Client: The target is a Macro domain-containing protein: MIKVVHGDMVKHLQSKDHLDAYAHQCNCFCRMGRGIAPLLARAVPWLRAADSFDEGDKSKLGTVSKAKHPNGAVVFNVYGQYHWDKFKVAPGRNTDYDALEKGLWRVLADMLKDDMKTLGLPLIGCGLAGGDWDNVVLPMIHRLFNNSGIDVTIFKL

The starting minibinder is: MDVKVEITNADKDFVAPEFYVNGEQWMENLLSKNKVKKSVTPKFLRELEEAALSNFGDEEKTKEALKEIIKQLL

Predicted starting complex, target first:
């Protein structure tokens, strides 16, 4: 099931009601300076270290890294864009939809392998990265997770 | 303190370095098979040191953990 809630995903991750996993989009340059990323990195000590491989390497596109919060919650870094600003794939958009979908598929596969059931997402790949939530990213999330046995919570601020 | 890096196959093109402290996994990456040694960069080491110091609260444990991780990646 996929549901939308209004709330702060970073606060939720740090609470006793935390989900099994959370994911956010990263660039391939090991920079967590904008949007939700620096807030997640402050909450999860290992998150930046997990992101610190292969700076600037396009082979990161479509892959993931992850770190575990001390409370047991897992956070995935999803490499759905190359650079934070340059090298746009379309006017106003850094999000590479194929890379984002491949990365989310790897999140799904990893969650199923480890018997994780609940996933929290922001409006991933949208906002500053320029992805189209209504017409592309939300349908992508439905396509991947609808029959997966994983419950997805979308956090809107 | 027991620090372990296990490098497992993820698929034909990628491996997954899995990082454990005292048997608990704390992070994992996905790397092209030919880039594991190249992952040991100054930026990686800085971020690893900061995370380890925050987690262990002890400079000696942090340095020992970094030394062990580098040894197991190379």
């Amino acid at each position: 099931m996929i549901k939308v809630v209004h709330g702060d995903m970073v606060k939720h991750l740090q609470s006793k009601d935390h989900l099994d996993a959370y994911a956010h989009q990263c660039n391939c340059f090991c920079r967590m300076g904008r949007g939700i990323a620096p807030l997640l990195a402050r909450a999860v000590p290992w998150l930046r270290a997990a992101d610190s491989f292969d700076e600037g390497d396009k082979s990161k596109l479509g892959t993931v890294s992850k770190a575990k919060h001390p409370n047991g919650a897992v956070v995935f870094n999803v490499y759905g864009q190359y650079h934070w600003d340059k090298f746009k794939v379309a006017p106003g958009r850094n999000t590479d939809y194929d890379a984002l979908e491949k990365g989310l598929w790897r999140v799904l596969a990893d969650m199923l392998k480890d018997d994780m059931k609940t996933l929290g997402l922001p409006l991933i790949g949208c906002g500053l990265a320029g992805g189209d939530w209504d017409n592309v990213v939300l349908p992508m999330i439905h396509r991947l997770f609808n029959n997966s046995g994983i419950d997805v919570t979308i956090f809107k601020l | 303190m027991d620090v372990k890096v296990e490098i497992t196959n993820a698929d034909k093109d990628f491996v997954a370095p899995e990082f454990y402290v005292n048997g608990e996994q704390w992070m994992e990456n996905l790397l092209s098979k030919n880039k594991v040694k190249k992952s040991v960069t100054p930026k990686f080491l800085r971020e690893l040191e900061e995370a380890a110091l925050s987690n262990f609260g002890d400079e000696e444990k942090t340095k020992e953990a970094l030394k062990e991780i580098i040894k197991q990646l190379l």

Consultant: All structures and binding effects discussed here are computed predictions, not measurements.

Client: With the start as the reference, would Ser32Ala/Glu47Asn make the binder better?

Consultant: Probably not; predicted binding looks unchanged. On the binder's helix, Asn47 keeps glutamate's contacts with target Arg48 and Ala49 and hydrogen-bonds to Ser52, so the negative charge seems dispensable. In the binder's loop, Ala32 gives up only a glancing touch on target Ser59.

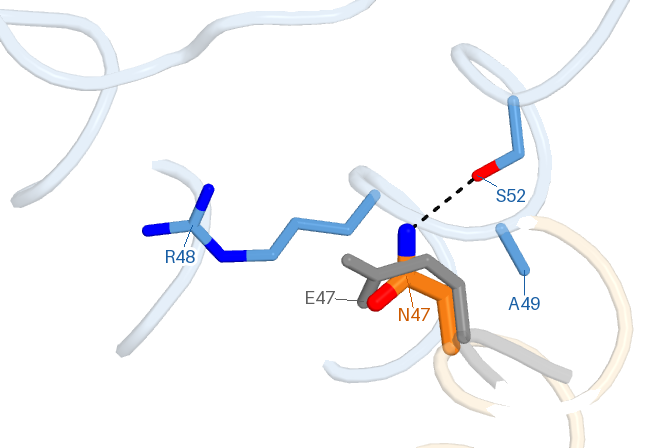
Glu47Asn beside target Arg48, Ala49 and Ser52, with the old side chain gray, the new one orange and target residues blue. Dashes in these pictures mark polar contacts in a single prediction; some don't hold up in repeat predictions, and the text doesn't count them.

Client: Does Asp11Trp/Asn29Met show enhanced affinity over the reference?

Consultant: No, predicted affinity is comparable. Binder strand position 11 trades a salt bridge with target Arg106 for packing against it, while loop residue Met29 meets target Phe53 as asparagine does. Binder Phe14 and Leu30 lose contacts, perhaps offsetting any gain.

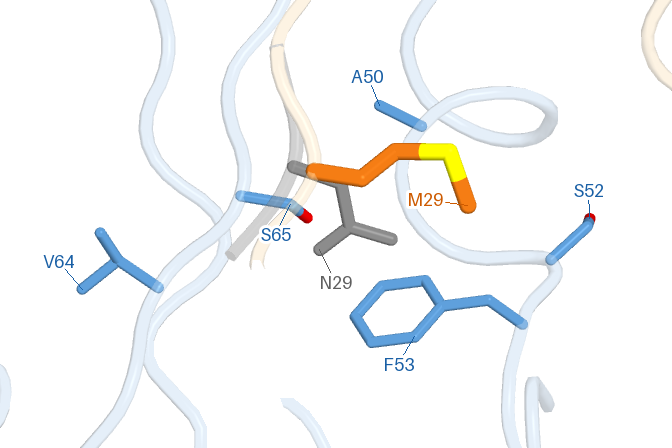
Asn29Met near target Ala50, Ser52 and Phe53.

Client: How would you classify Glu24Asp/Trp26Tyr?

Consultant: Neutral, as modelled. Both lie on a binder strand. Tyr26 retains the contact with target Trp46 and the backbone hydrogen bond to Lys68, suggesting another aromatic ring serves. The shorter Asp24 loses only a marginal contact with that lysine.

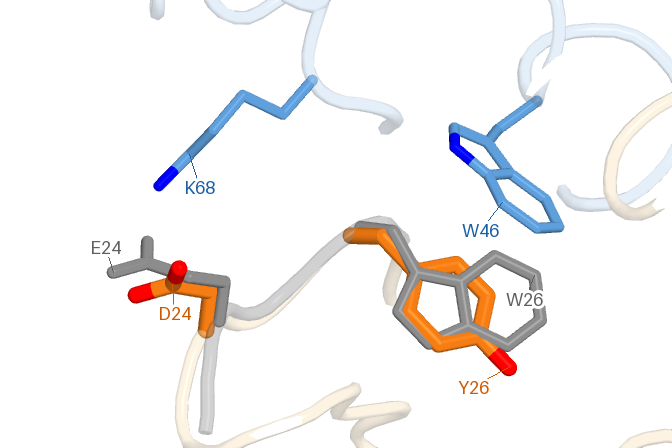
Glu24Asp/Trp26Tyr with target Trp46 and Lys68.

Client: Would Lys43Arg improve the binder?

Consultant: Probably not; the prediction is about the same. This helix residue still rests against target Cys30, and now reaches Ser52 and forms a salt bridge with Glu55. It also approaches target Arg31, whose like charge may cancel the benefit.

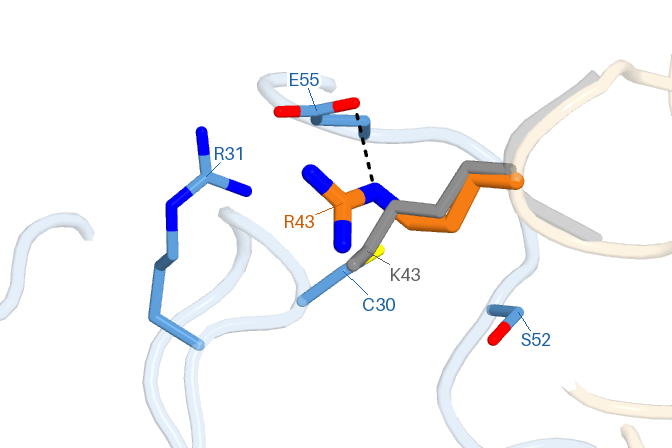
Lys43Arg among target Cys30, Arg31, Ser52 and Glu55.

Client: Does Leu31Asn/Ser39Glu enhance affinity?

Consultant: No, predicted affinity is diminished. In the reference's loop, Leu31 lies against target Phe53 and Ser39 grazes it. The variant cannot be placed reliably on the target, so contacts do not explain the loss, and neither edit can be singled out.

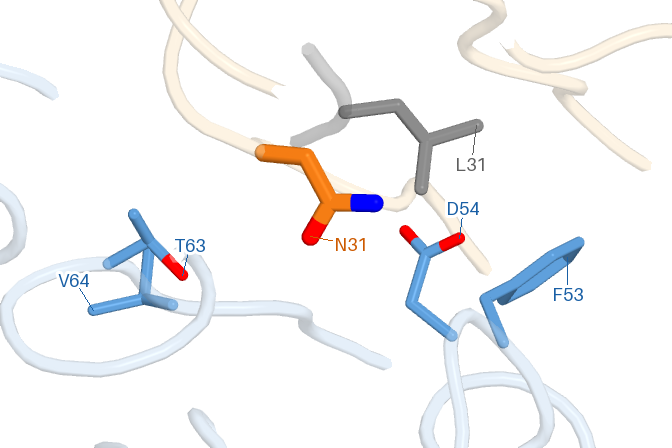
Leu31Asn with target Phe53, Asp54, Thr63 and Val64.

Client: Is Gln25Ile affinity-enhancing, affinity-reducing or neutral?

Consultant: Affinity-reducing, by prediction. Binder strand residue Gln25 only brushes target Lys66 and Lys68. A branched hydrophobic group may suit those charged neighbours less than an amide, but without a dependable bound model the cause stays open.

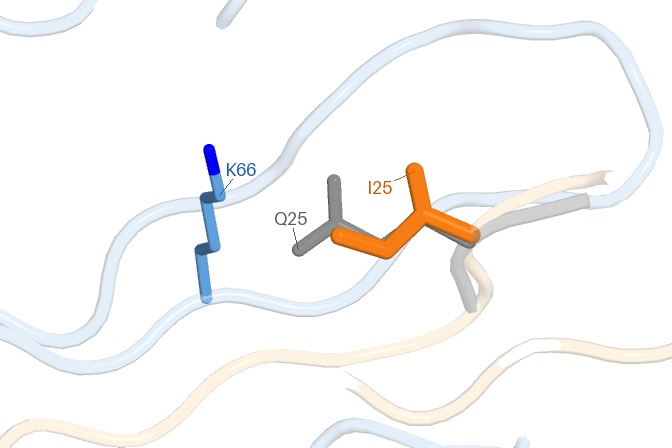
Gln25Ile beside target Lys66.

Client: Would Met27Ala/Lys43Arg make the binder better?

Consultant: Probably not; predicted binding looks worse, and the binding geometry is uncertain. Since Lys43Arg alone is neutral, suspicion falls on Met27Ala. Methionine reaches from the binder strand into a hydrophobic patch of target Trp46, Ala49, Ala50 and Ala67, which a lone methyl group probably cannot fill.

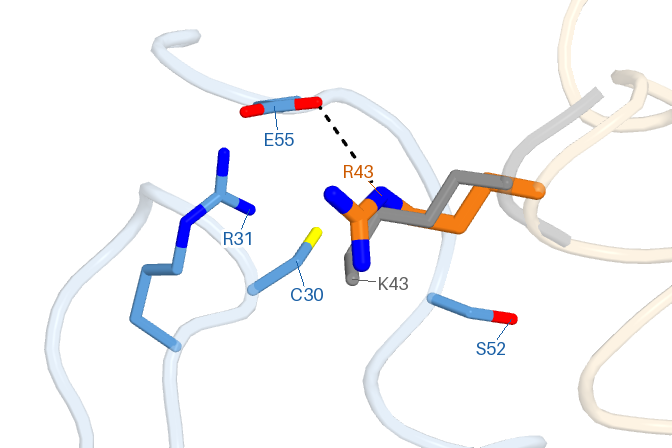
Lys43Arg, from the paired edit, near target Cys30, Arg31, Ser52 and Glu55.

Client: Does Glu47Asp bind more tightly than the reference?

Consultant: No, computed affinity is comparable. The shorter acid on the binder's helix still meets target Arg48, Ala49 and Ser52, and its added hydrogen bond to Ser52 brings no evident advantage.

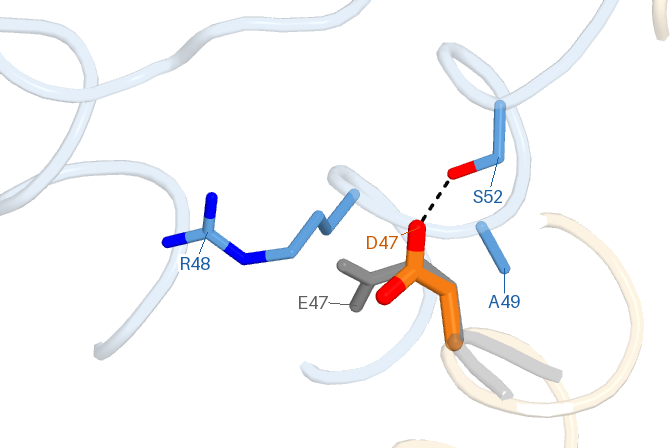
Glu47Asp with target Arg48, Ala49 and Ser52.

Client: How does Met27Val/Phe44His classify?

Consultant: As affinity-reducing in the predictions, with no trustworthy bound arrangement. Valine may be too short for methionine's hydrophobic patch. However, the binder's helix also gets a more polar ring where Phe44 meets target Ser52, so either edit could be responsible.

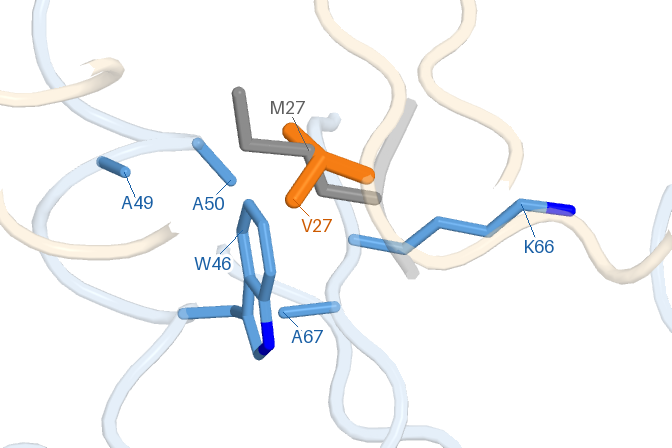
Met27Val facing target Trp46, Ala49, Ala50 and Ala67.

Client: Would Leu31Ser/Ser32Pro make the binder better?

Consultant: Probably, yes; predicted binding is far better, and this becomes the reference. Binder position 31 exchanges packing against target Phe53 for a hydrogen bond to Asp54. Pro32 only skims target Asp54 and Ser59, but may stiffen the loop. Binder Pro17 now meets target Phe53, and binder Ser39 bonds to the backbone of target Asp54. The loop seems better seated, though the credit belongs to the pair.

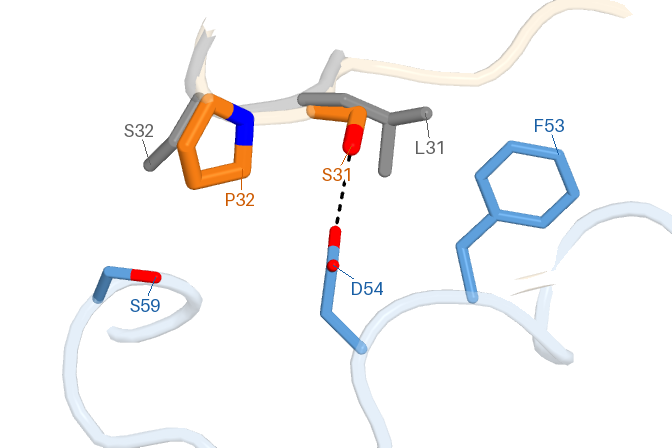
Leu31Ser/Ser32Pro with target Phe53, Asp54 and Ser59.

Client: Does adding Asn55His enhance affinity over this reference?

Consultant: Yes, predicted affinity is greatly enhanced, and the edit joins the reference. Asparagine on the binder's helix already touches target Trp46; histidine keeps that contact and adds a hydrogen bond. Its ring, both aromatic and polar, plausibly suits the indole. The gain may also be spread more widely, as binder Gln25 and Trp26 add contacts with target Lys68, and binder Ser54 with target Pro45.

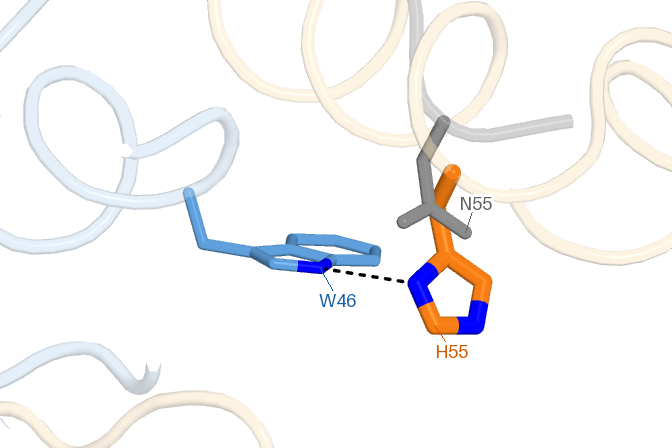
Asn55His beside target Trp46.

Client: How would you classify Glu18Lys?

Consultant: Neutral, in the predictions. Binder strand residue Glu18 has no lasting target contact. Lysine puts a positive charge near target Lys113, and binder Val36 slips off target Phe53, with no apparent cost.

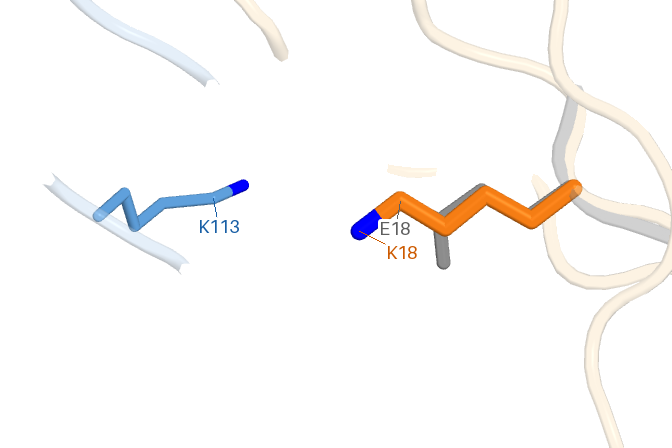
Glu18Lys near target Lys113.

Client: Would Phe44Ile/Leu48Lys improve the binder?

Consultant: Probably not; predicted binding looks far worse, with no reliable placement. On the reference's helix, Phe44 covers target Ser52 and Phe53, while Leu48 leans on target Trp46. Removing a ring and putting a charge against an aromatic surface could each spoil that packing; this trial cannot separate them.

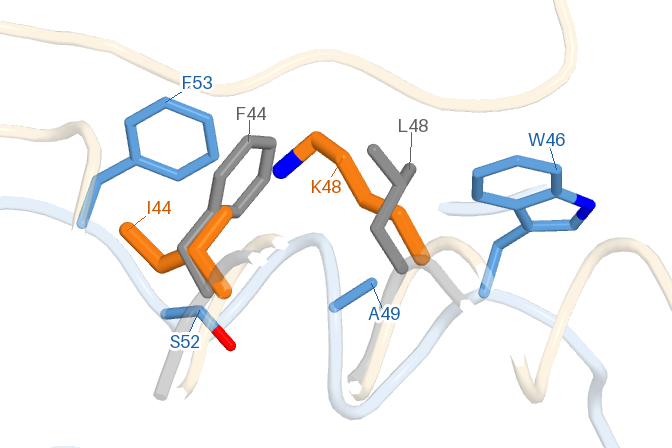
Phe44Ile/Leu48Lys with target Trp46, Ala49, Ser52 and Phe53.

Client: Does Lys35Asp/Val36Met show enhanced affinity?

Consultant: No, computed affinity is diminished. Reversing the charge at binder loop position 35 removes its salt bridge with target Asp57, while Met36 keeps valine's contact with target Phe53. Neighbouring contacts shift too, and binder Ser31 loses its bond to target Asp54. The charge reversal is a plausible cause, but is not tested alone.

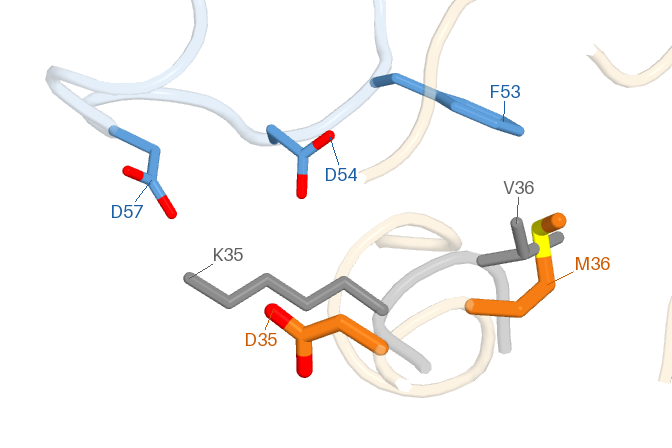
Lys35Asp/Val36Met with target Phe53, Asp54 and Asp57.

Client: Is Val21Ile enhancing, reducing or neutral?

Consultant: Neutral, as computed. The extra carbon lets this binder strand residue reach target Trp46, which valine does not steadily touch. That ring is already well covered, so another contact may add little.

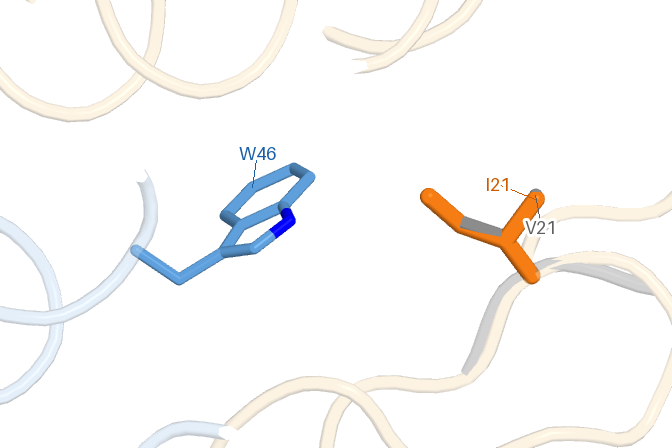
Val21Ile beside target Trp46.

Client: Would Ser39Arg make the binder better?

Consultant: Probably not; it is predicted to bind far worse. Binder loop residue Ser39 hydrogen-bonds to both the backbone and side chain of target Asp54. Arginine substitutes a salt bridge and still touches target Phe53, but binder Pro17, Gln25 and Asn29 lose contacts. Its bulk probably disturbs a close fit that charge attraction cannot restore.

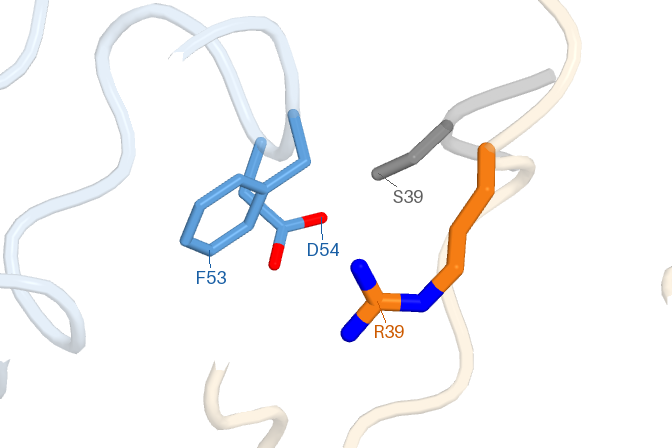
Ser39Arg with target Phe53 and Asp54.

Client: Does Trp26Phe enhance affinity over the reference?

Consultant: No, expected affinity is comparable. Phenylalanine keeps the contact with target Trp46 and the backbone bond to Lys68, but loses tryptophan's packing against Lys68 and Pro70. Binder His55 also loses its hydrogen bond. New contacts from binder Ala51 and Ala52 to target Pro45 and Trp46 may compensate.

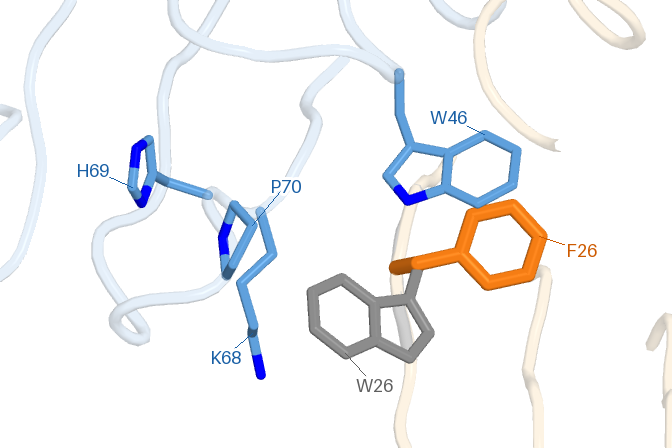
Trp26Phe among target Trp46, Lys68, His69 and Pro70.

Client: Which design is best overall?

Consultant: Leu31Ser/Ser32Pro/Asn55His, with a confidently modelled interface and far better predicted binding than the start: MDVKVEITNADKDFVAPEFYVNGEQWMENLSPKNKVKKSVTPKFLRELEEAALSHFGDEEKTKEALKEIIKQLL

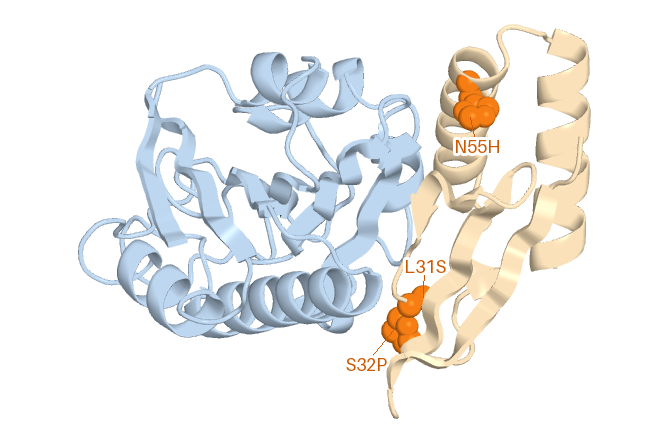
The final complex, with the target pale blue, the binder pale orange and the Leu31Ser/Ser32Pro/Asn55His side chains as orange spheres.

Client: What does this target want from a binder?

Consultant: The predictions favor surrounding target Trp46 with a long hydrophobic Met27, an aromatic ring at 26, Leu48 and His55, while binder positions 26 and 28 pair their backbones with target Lys68 and Lys66.

Around target Phe53 and Asp54, they favor small hydrogen-bonding side chains on the binder, namely Ser39 and Ser31, the latter together with Pro32. Binder Phe44 supplies aromatic packing alongside, and Lys35 a positive partner for target Asp57. Binder positions 21, 43 and 47 tolerate similar side chains without gaining from them.

They argue against shrinking binder Met27, putting bulk at 39 or placing isoleucine at 25. Less certainly, because those edits come in pairs, they disfavor an acid at 35, replacing Phe44 and adding a charge at 48.